Biochemist: The target is a DUF190 domain-containing protein. The site is a helix and its neighboring strand and loops, and the binder is an antibody Fv.

Target sequence: MRVSLLVFRLPSGTPNAEVGKFVKKLYGQATSSWGGKYTYRRPGLLDGVPHRKLLRGVVIVQRKDLAKVLAFLGEWKALVEVREIRPTVEDLQFLEKEPSAHGGGW

Starting design: VH: QVELVQSGAEVKKPGESLKISCKGSGYGFLYAFVGWVRQAPGKGLEWMGEIIMYVDLIEYSPSFQGQVTISADKSISTAYLQWSSLKASDTAMYYCARAGGISSSLAYWGQGTLVTVSS VL: DIALTQPASVSGSPGQSITISCTGTSSEVGRLYSVSWYQQHPGKAPKLMIYEVSKRPSGVSNRFSGSKSGNTASLTISGLQAEDEADYYCSSYSDAQILTVFGGGTKLTVL

Backbone model:
Amino acid sequence: MRVSLLVFRLPSGTPNAEVGKFVKKLYGQATSSWGGKYTYRRPGLLDGVPHRKLLRGVVIVQRKDLAKVLAFLGEWKALVEVREIRPTVEDLQFLEKEPSAHGGGW
Amino acid sequence: QVELVQSGAEVKKPGESLKISCKGSGYGFLYAFVGWVRQAPGKGLEWMGEIIMYVDLIEYSPSFQGQVTISADKSISTAYLQWSSLKASDTAMYYCARAGGISSSLAYWGQGTLVTVSS
Amino acid sequence: DIALTQPASVSGSPGQSITISCTGTSSEVGRLYSVSWYQQHPGKAPKLMIYEVSKRPSGVSNRFSGSKSGNTASLTISGLQAEDEADYYCSSYSDAQILTVFGGGTKLTVL
């Protein structure tokens, strides 16, 4: 399995509201209803992609999924670095999981 | 609009160098996979390799590793395919093609560059 | 070491349906994901007809459909027309060797 590391951020000067929108569309968003009694999740791009988030702006994916993630990052004009890495056993466990299409139910 | 514009046809002799170009449009082009495809006269399509200009990530098909150089100038949204010493067997149509959005499929194709290498 | 095998030629009469096959090697059985199909008329650049096995780009006729079963992808052209006479290439994505592989191509003749 070939594995890509992505390191990325939005350009300096990007308004905080746009940064928040980017983060939600990429990583997904937890949301509440009934005054916080229930939590639901709006899926992000990465919910449909086998990945491991190491940090905000640091994600590993399979090489075959790199185009999908880069296309999203390009829509936001993100600054991006990419490296091919040798994955750990733990990395492979994350990358071999079937991704949830919508981040699950309840 | 996405458009890939390639450099014009070339007539060369064996041993000469050549660099052909593929110019794209839009900022998203820099993040896309751009591939080079060879088609020898009367033959099928052959993948030569690819580049992502923004991160300077270059991959070659094993059949073309060491045979050609893929490069780019991202300041002008242009990918290149280059030979240091042409052979008669390099006579072919050369296409650049771009992946479409979040798909790895080649949705956008240049018009092709015919390279003829003969004595 | 992925290879995609297509028949060298297929033929059909106007109004008929035809199917072009694309089979992966035994080492890549069941790994045909992101399969694409390209149409090429003589002297023209290839045109994307099907992507992700069965999806059609905007502007491509619904007479073109794609499917996959096991390690074989299929392009089906219904209501065959004279302008469908062209070469057809399948393509797939491979982690093992190269990122993209083309099949050998299939010449479609409309009788």
């Amino acid at each position: 399995m070939r594995v890509s590391l992505l390191v990325f951020r939005l350009p300096s000067g990007t308004p905080n509201a746009e940064v928040g929108k980017f983060v939600k569309k990429l990583y997904g968003q937890a949301t509440s209803s009934w005054g916080g009694k229930y939590t639901y999740r709006r899926p992000g791009l990465l919910d449909g992609v086998p990945h491991r988030k190491l940090l905000r702006g640091v994600v590993i994916v399979q090489r075959k999924d790199l185009a999908k993630v880069l296309a999203f990052l390009g829509e936001w004009k993100a600054l991006v670095e990419v490296r091919e890495i040798r994955p750990t056993v733990e990395d492979l466990q994350f990358l071999e999981k079937e991704p949830s299409a919508h981040g699950g139910g309840w | 609009q996405v458009e890939l514009v390639q450099s014009g046809a070339e007539v060369k002799k064996p041993g000469e160098s050549l660099k052909i170009s593929c110019k794209g449009s839009g900022y998203g082009f820099l993040y896309a996979f751009v591939g080079w495809v060879r088609q020898a006269p009367g033959k099928g399509l052959e993948w030569m390799g690819e580049i992502i200009m923004y991160v300077d990530l270059i991959e070659y098909s094993p059949s073309f590793q060491g045979q050609v150089t893929i490069s780019a100038d991202k300041s002008i949204s242009t990918a290149y395919l280059q030979w240091s010493s042409l052979k008669a067997s390099d006579t072919a149509m050369y296409y650049c093609a771009r992946a479409g959005g979040i798909s790895s499929s080649l949705a956008y194709w240049g018009q092709g560059t015919l390279v003829t290498v003969s004595s | 070491d992925i290879a995609l095998t297509q028949p060298a030629s297929v033929s059909g009469s106007p109004g008929q349906s035809i199917t072009i096959s694309c089979t992966g090697t035994s080492s890549e059985v069941g790994r045909l994901y992101s399969v694409s199909w390209y149409q090429q008329h003589p002297g023209k650049a290839p045109k994307l007809m099907i992507y992700e096995v069965s999806k059609r780009p905007s502007g491509v006729s619904n007479r073109f459909s794609g499917s996959k079963s096991g390690n074989t992808a299929s392009l089906t052209i219904s209501g065959l027309q004279a302008e469908d006479e062209a070469d057809y290439y399948c393509s797939s994505y491979s982690d093992a060797q190269i990122l993209t592989v083309f099949g050998g191509g299939t010449k479609l003749t409309v009788l």

Structural biologist: Every structure here is a computed model, and every outcome a prediction drawn from it, not a measurement. H: and L: mark the binder's heavy and light chains, target residues have no prefix, and numbering runs sequentially along each chain.

Biochemist: What does H:G100S do in CDR-H3?

Structural biologist: H:G100 has no consistent contact with the target. The predicted effect is negative, and the mutant has no reliable pose. The contacts don't explain why, though losing glycine's flexibility may matter in this particular sequence.

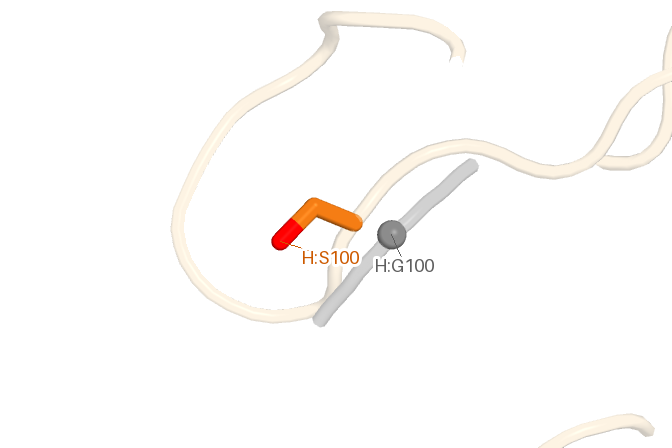
The H:G100S swap, old residue gray and new orange, with no target residue (blue in other close-ups) near enough to draw. Only one of the repeated predictions is pictured each time, with dashes for its possible hydrogen bonds; some don't hold up in repeat predictions, and the text doesn't count them.

Biochemist: How about H:V55W in CDR-H2 with H:G101L in CDR-H3?

Structural biologist: H:V55 rests against V82 on the strand, and H:G101 grazes A71. The modelled interaction gets much weaker than the start's, with no dependable placement. Both swaps add bulk near the target, so crowding is plausible at either position.

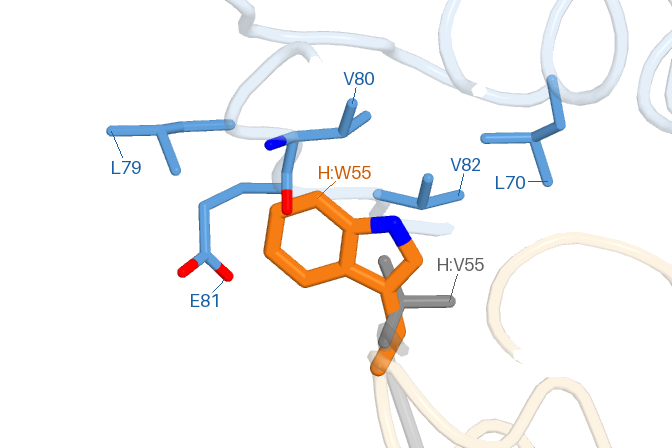
H:V55W laid onto the earlier design's pose, beside L70, V80 and V82.

Biochemist: And H:Y27F, H:Y31S, H:L57I and L:L99D together?

Structural biologist: In CDR-H1, H:Y27 lies against K77, while H:Y31 covers G74 and hydrogen-bonds to the A78 backbone. H:L57 brushes R63 and L66, and L:L99 has no regular partner. This mutant is inferior to the start by the score, and its pose is uncertain. Losing the H:Y31 ring could contribute, but that swap isn't isolated.

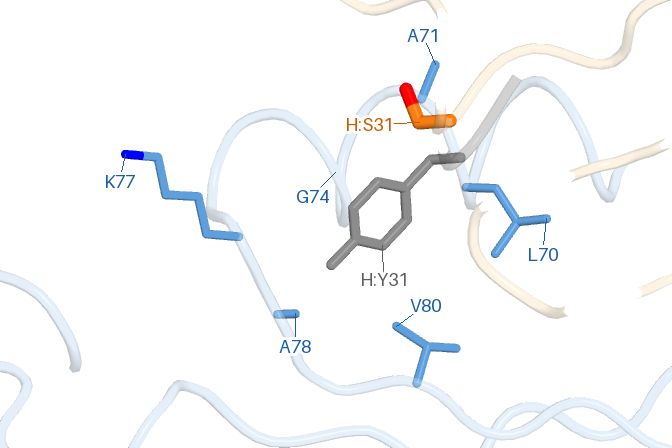
H:Y31S with G74, K77 and A78 among the surrounding target residues.

Biochemist: What about H:Y27R and H:F33A, both in CDR-H1?

Structural biologist: H:Y27 contacts K77, and H:F33 sits against R63, L66 and A67. The pair is predicted to stabilize the complex, making this the best design so far. H:R27 has no lasting contact and H:A33 only grazes A67, but H:E59 gains a salt bridge to R63. Removing the phenyl ring may let the helix settle better, though either swap could be responsible.

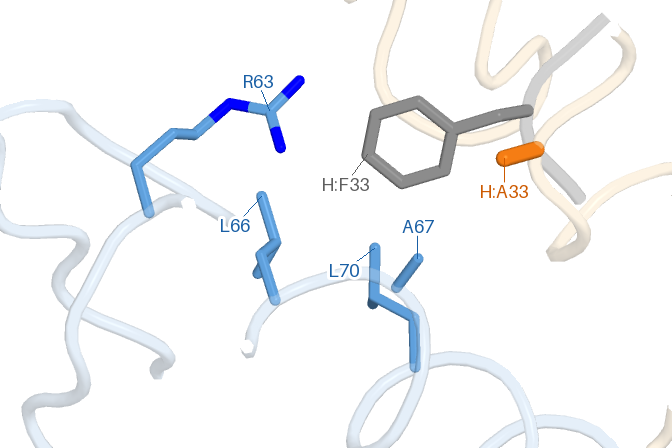
H:F33A beside R63, L66, A67 and L70.

Biochemist: Building on that, what do H:R27K, H:Y31F, H:V55K and L:D95N do?

Structural biologist: H:R27 has no steady partner, H:Y31 meets G74 and A78, H:V55 meets V82, and L:D95 brushes K64. The mutant is expected to be a weaker binder. H:F31 keeps G74 but loses the hydrogen bond, and H:K55 trades V82 packing for a bond to the V80 backbone. H:K27 and L:N95 just reach E75 and M1, respectively. The missing hydroxyl or the lost nonpolar contact may be the cost.

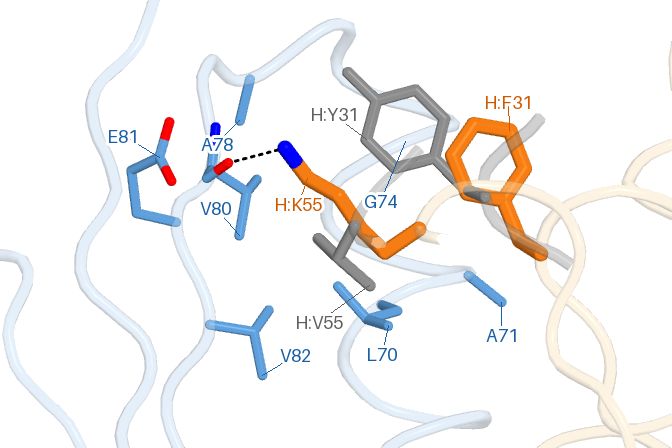
H:Y31F and H:V55K near G74, A78, V80 and V82.

Biochemist: Suppose the swaps are H:A33E, H:I52L, H:Y54H and L:Y93E.

Structural biologist: H:A33 skims A67, H:I52 contacts L70, H:Y54 contacts V80, and L:Y93 lies along K64. The predicted effect is strongly negative, and no trustworthy pose emerges. Altering three packing side chains while adding two acids may disrupt too much of the fit.

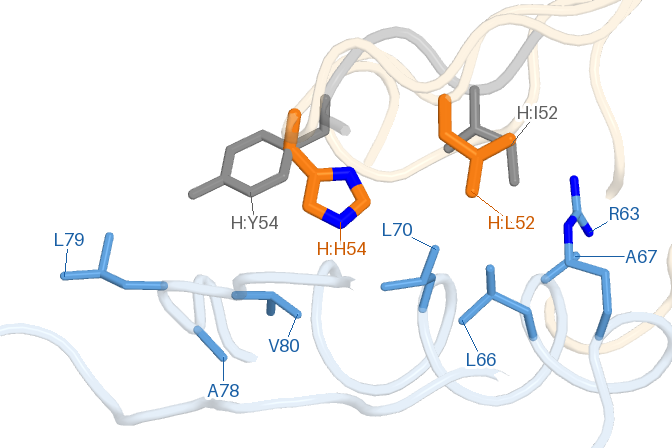
H:Y54H and H:I52L with L66, L70 and V80 nearby.

Biochemist: What does H:A99T do alone?

Structural biologist: This CDR-H3 alanine makes no persistent contact. With threonine the modelled interaction gets stronger, and the swap is carried forward. H:T99 itself only grazes A67, but H:Y54 gains packing against L73, H:S104 bonds to the K64 backbone, and L:E52 forms a salt bridge with K68. The benefit looks indirect, perhaps from a branched side chain adjusting how the loops sit.

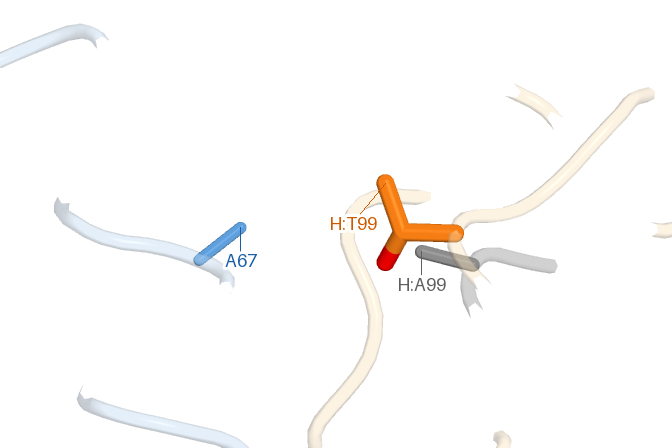
H:A99T next to A67.

Biochemist: And H:Y31L with L:S34E in CDR-L1?

Structural biologist: H:Y31 now covers G74 and bonds to its backbone, while L:S34 lightly touches K64. The pair is predicted to destabilize the complex greatly. H:L31 keeps the packing without the bond, and L:E34 pairs with K68 but sits near the acidic D65. H:R27 gains a bond to G74, yet the H:Y54 contact with L73 and the H:S104 bond disappear. Those losses and the repulsion may outweigh the new salt bridge.

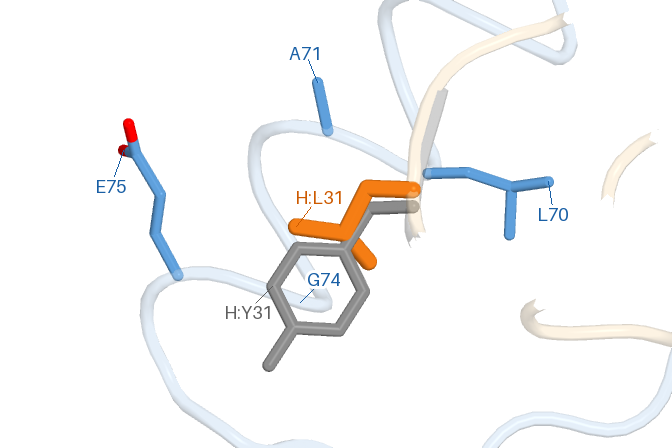
H:Y31L beside L70, A71, G74 and E75.

Biochemist: How do H:Y31F, H:T99V, H:I102E and L:Y33W fare?

Structural biologist: H:Y31 engages G74, H:T99 and H:I102 skim A67 and K68, and L:Y33 both packs against and hydrogen-bonds to K64. By the score, this is far inferior to the best design so far. The light touches persist, but H:F31 and L:W33 pack without those hydrogen bonds, the tryptophan also reaching P50. H:Y54 loses L70, L73 and G74, so a looser hold on the helix is a likely cause.

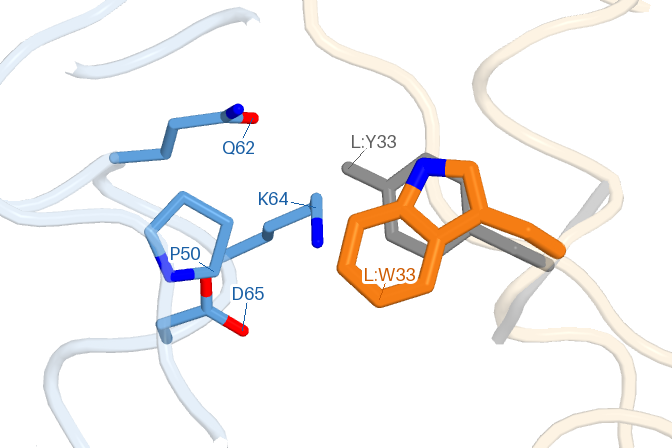
L:Y33W among P50, Q62, K64 and D65.

Biochemist: What happens with H:G100S and H:G101K, plus L:I98K and L:L99G in CDR-L3?

Structural biologist: H:G100 and L:I98 have no regular partners, H:G101 grazes A71, and L:L99 leans on R63. This mutant is expected to be a stronger binder and becomes the best design so far. H:K101 forms a salt bridge with E75, L:K98 lies against R2, and L:D95 gains packing and a backbone hydrogen bond with R2. H:S100 and L:G99 make no steady contact. The charge pair and the added grip on R2 plausibly help, though their shares are unknown.

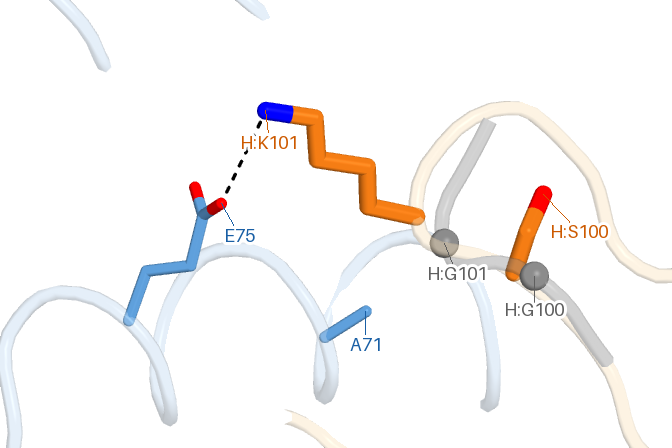
H:G101K and H:G100S with A71 and E75.

Biochemist: From there, what about H:Y31W and H:Y54V?

Structural biologist: H:Y31 holds G74. H:Y54 nestles among L70, L73, G74 and V80, bonding to the backbones of L73, G74 and A78. The predicted effect is about neutral, so both tyrosines stay. H:V54 loses those contacts and H:V55 loses V80, but H:W31 spreads over L70, L73, G74 and V80, and H:T99 settles against A67. The larger ring seems to compensate by filling the vacated patch.

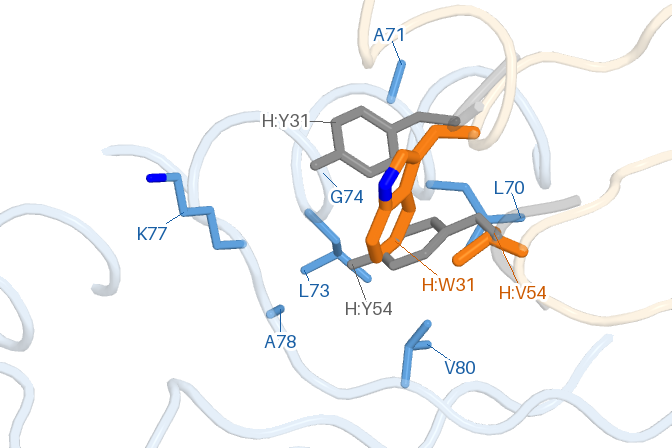
H:Y31W and H:Y54V near L70, L73, G74 and V80.

Biochemist: And H:S100G with L:K98R?

Structural biologist: H:S100 has no consistent partner, and L:K98 contacts R2. The modelled interaction is essentially unchanged, and neither swap is kept. H:G100 brushes A71, while L:R98 still packs against R2, with their positive charges close. This suggests that the serine isn't essential to the earlier gain.

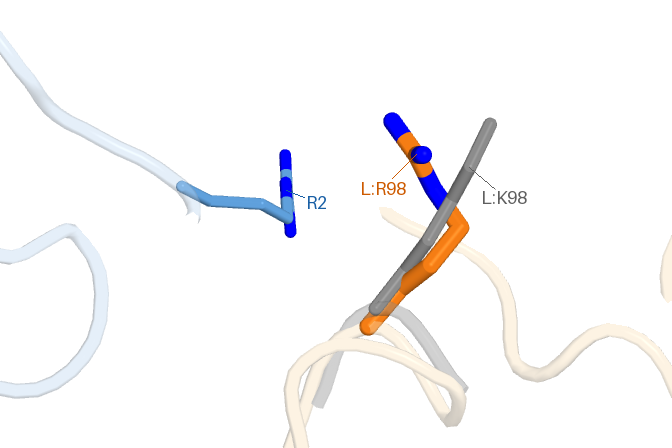
L:K98R beside R2.

Biochemist: What do H:E50N, H:S100Y, H:I102L and L:D95F give?

Structural biologist: H:E50 forms a salt bridge with R63, H:S100 is unengaged, H:I102 skims K68, and L:D95 holds M1 and R2. The mutant is expected to be a much weaker binder, and it cannot be placed reliably. Removing two acids beside target arginines could be costly, as could forcing a tyrosine into CDR-H3.

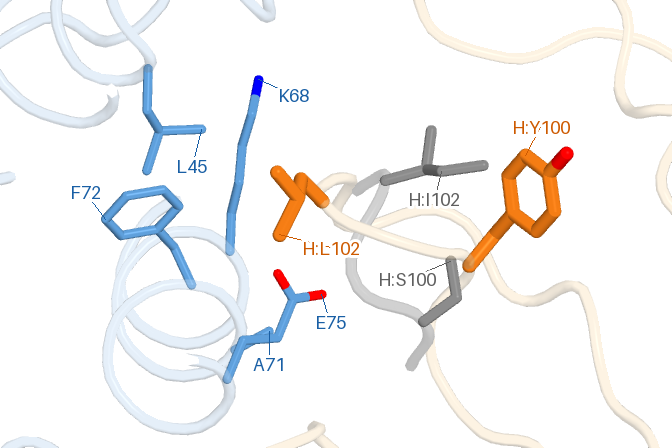
H:I102L and H:S100Y near K68, A71, F72 and E75.

Biochemist: How about H:S104L and L:Y93D?

Structural biologist: H:S104 bonds to the K64 backbone, while L:Y93 bonds to R2 and lies across R63 and K64. These swaps are predicted to destabilize the complex severely. H:L104 packs against R63 and K64, and L:D93 makes a salt bridge with R2, but the pose shifts. Although H:Y31 and L:Y33 gain packing, H:Y31 loses its G74 bond and H:Y54 loses L73. The new contacts apparently come at the expense of the fit farther along the helix.

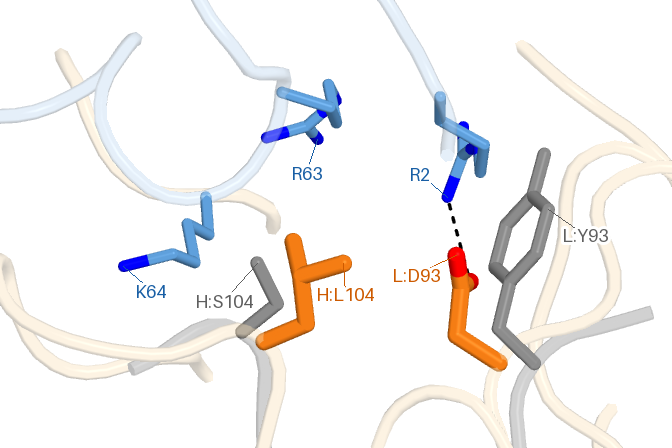
H:S104L and L:Y93D by R2, R63 and K64, with the old binder laid onto the new pose.

Biochemist: What about H:A33Y, H:Y54Q, H:S103Q and L:Y93Q?

Structural biologist: H:A33 and H:S103 just reach A67 and K68. H:Y54 fills the patch around L73, and L:Y93 meets R2, R63 and K64. The predicted effect is strongly negative, with no convincing pose. Losing two well-packed rings may explain it, and renewed bulk at H:33 may add to it.

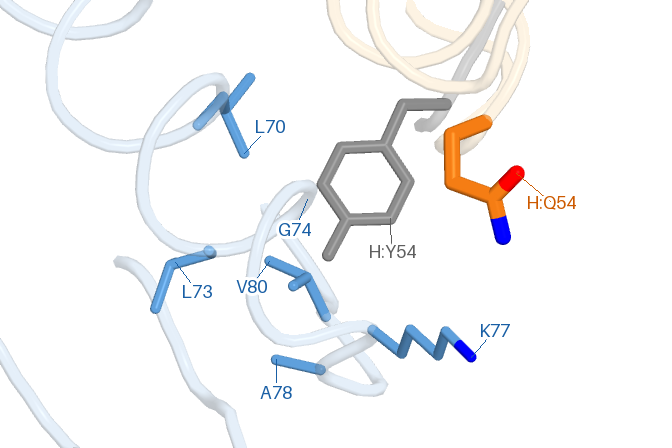
H:Y54Q near L70, L73, G74 and V80.

Biochemist: And H:Y54F, H:E59R, H:S104G and L:D95T?

Structural biologist: H:Y54 bonds to the backbone around its patch, H:E59 pairs with R2, and H:S104 and L:D95 bond to the K64 and R2 backbones. The modelled interaction gets far weaker, and the pose is unresolved. Deleting two hydroxyls and reversing a charge beside R2 are plausible causes that can't be separated here.

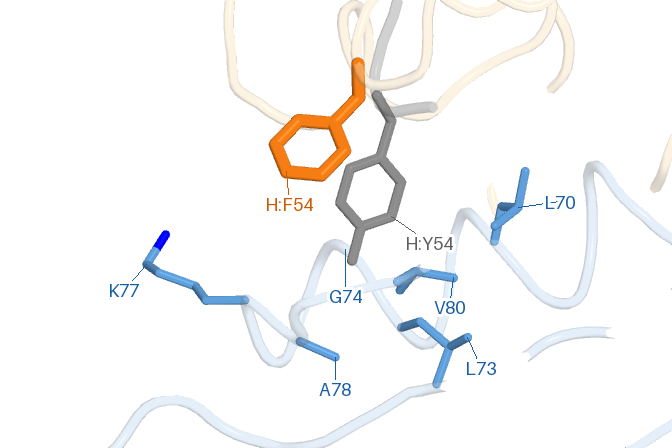
H:Y54F laid onto the earlier design's pose, beside L73, G74 and A78.

Biochemist: Which design comes out best overall?

Structural biologist: The one carrying H:Y27R, H:F33A, H:A99T, H:G100S, H:G101K, L:I98K and L:L99G. It is far superior to the start by the score, and its interface is predicted with confidence.

Final design: VH: QVELVQSGAEVKKPGESLKISCKGSGRGFLYAAVGWVRQAPGKGLEWMGEIIMYVDLIEYSPSFQGQVTISADKSISTAYLQWSSLKASDTAMYYCARTSKISSSLAYWGQGTLVTVSS VL: DIALTQPASVSGSPGQSITISCTGTSSEVGRLYSVSWYQQHPGKAPKLMIYEVSKRPSGVSNRFSGSKSGNTASLTISGLQAEDEADYYCSSYSDAQKGTVFGGGTKLTVL

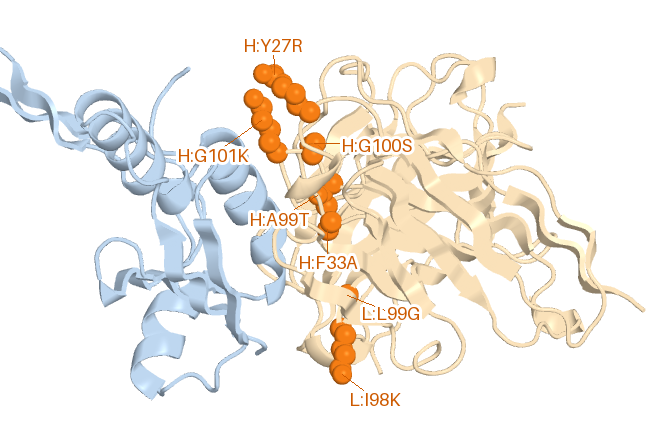
The whole final complex, target pale blue and binder pale orange, with side chains that differ from the start as orange spheres.

Biochemist: So what does this target want from a binder?

Structural biologist: The predictions favor an aromatic ring on the patch formed by L70, L73, G74 and V80. H:Y54 supplies that along with backbone hydrogen bonds, though tryptophan at H:31 appears able to stand in. Around it, they favor H:Y31 over G74 and the nonpolar H:I52 and H:V55 against L70, with the valine also reaching the strand.

They also favor complementary charges: H:E50 for R63, H:E59 for R2, L:E52 for K68 and H:K101 for E75. L:Y93 and L:D95 hold R2, with the tyrosine also covering R63 and K64, while the small, polar H:S104 bonds to the K64 backbone. Threonine suits H:99, and a small side chain seems to suit H:33.

The cautions come from combined swaps, so they are less certain. The models disfavor bulk at H:55 or H:104, an acid close to D65, removing the acids that face R2 and R63, and giving up the interface tyrosines' rings or hydroxyls without replacing their contacts.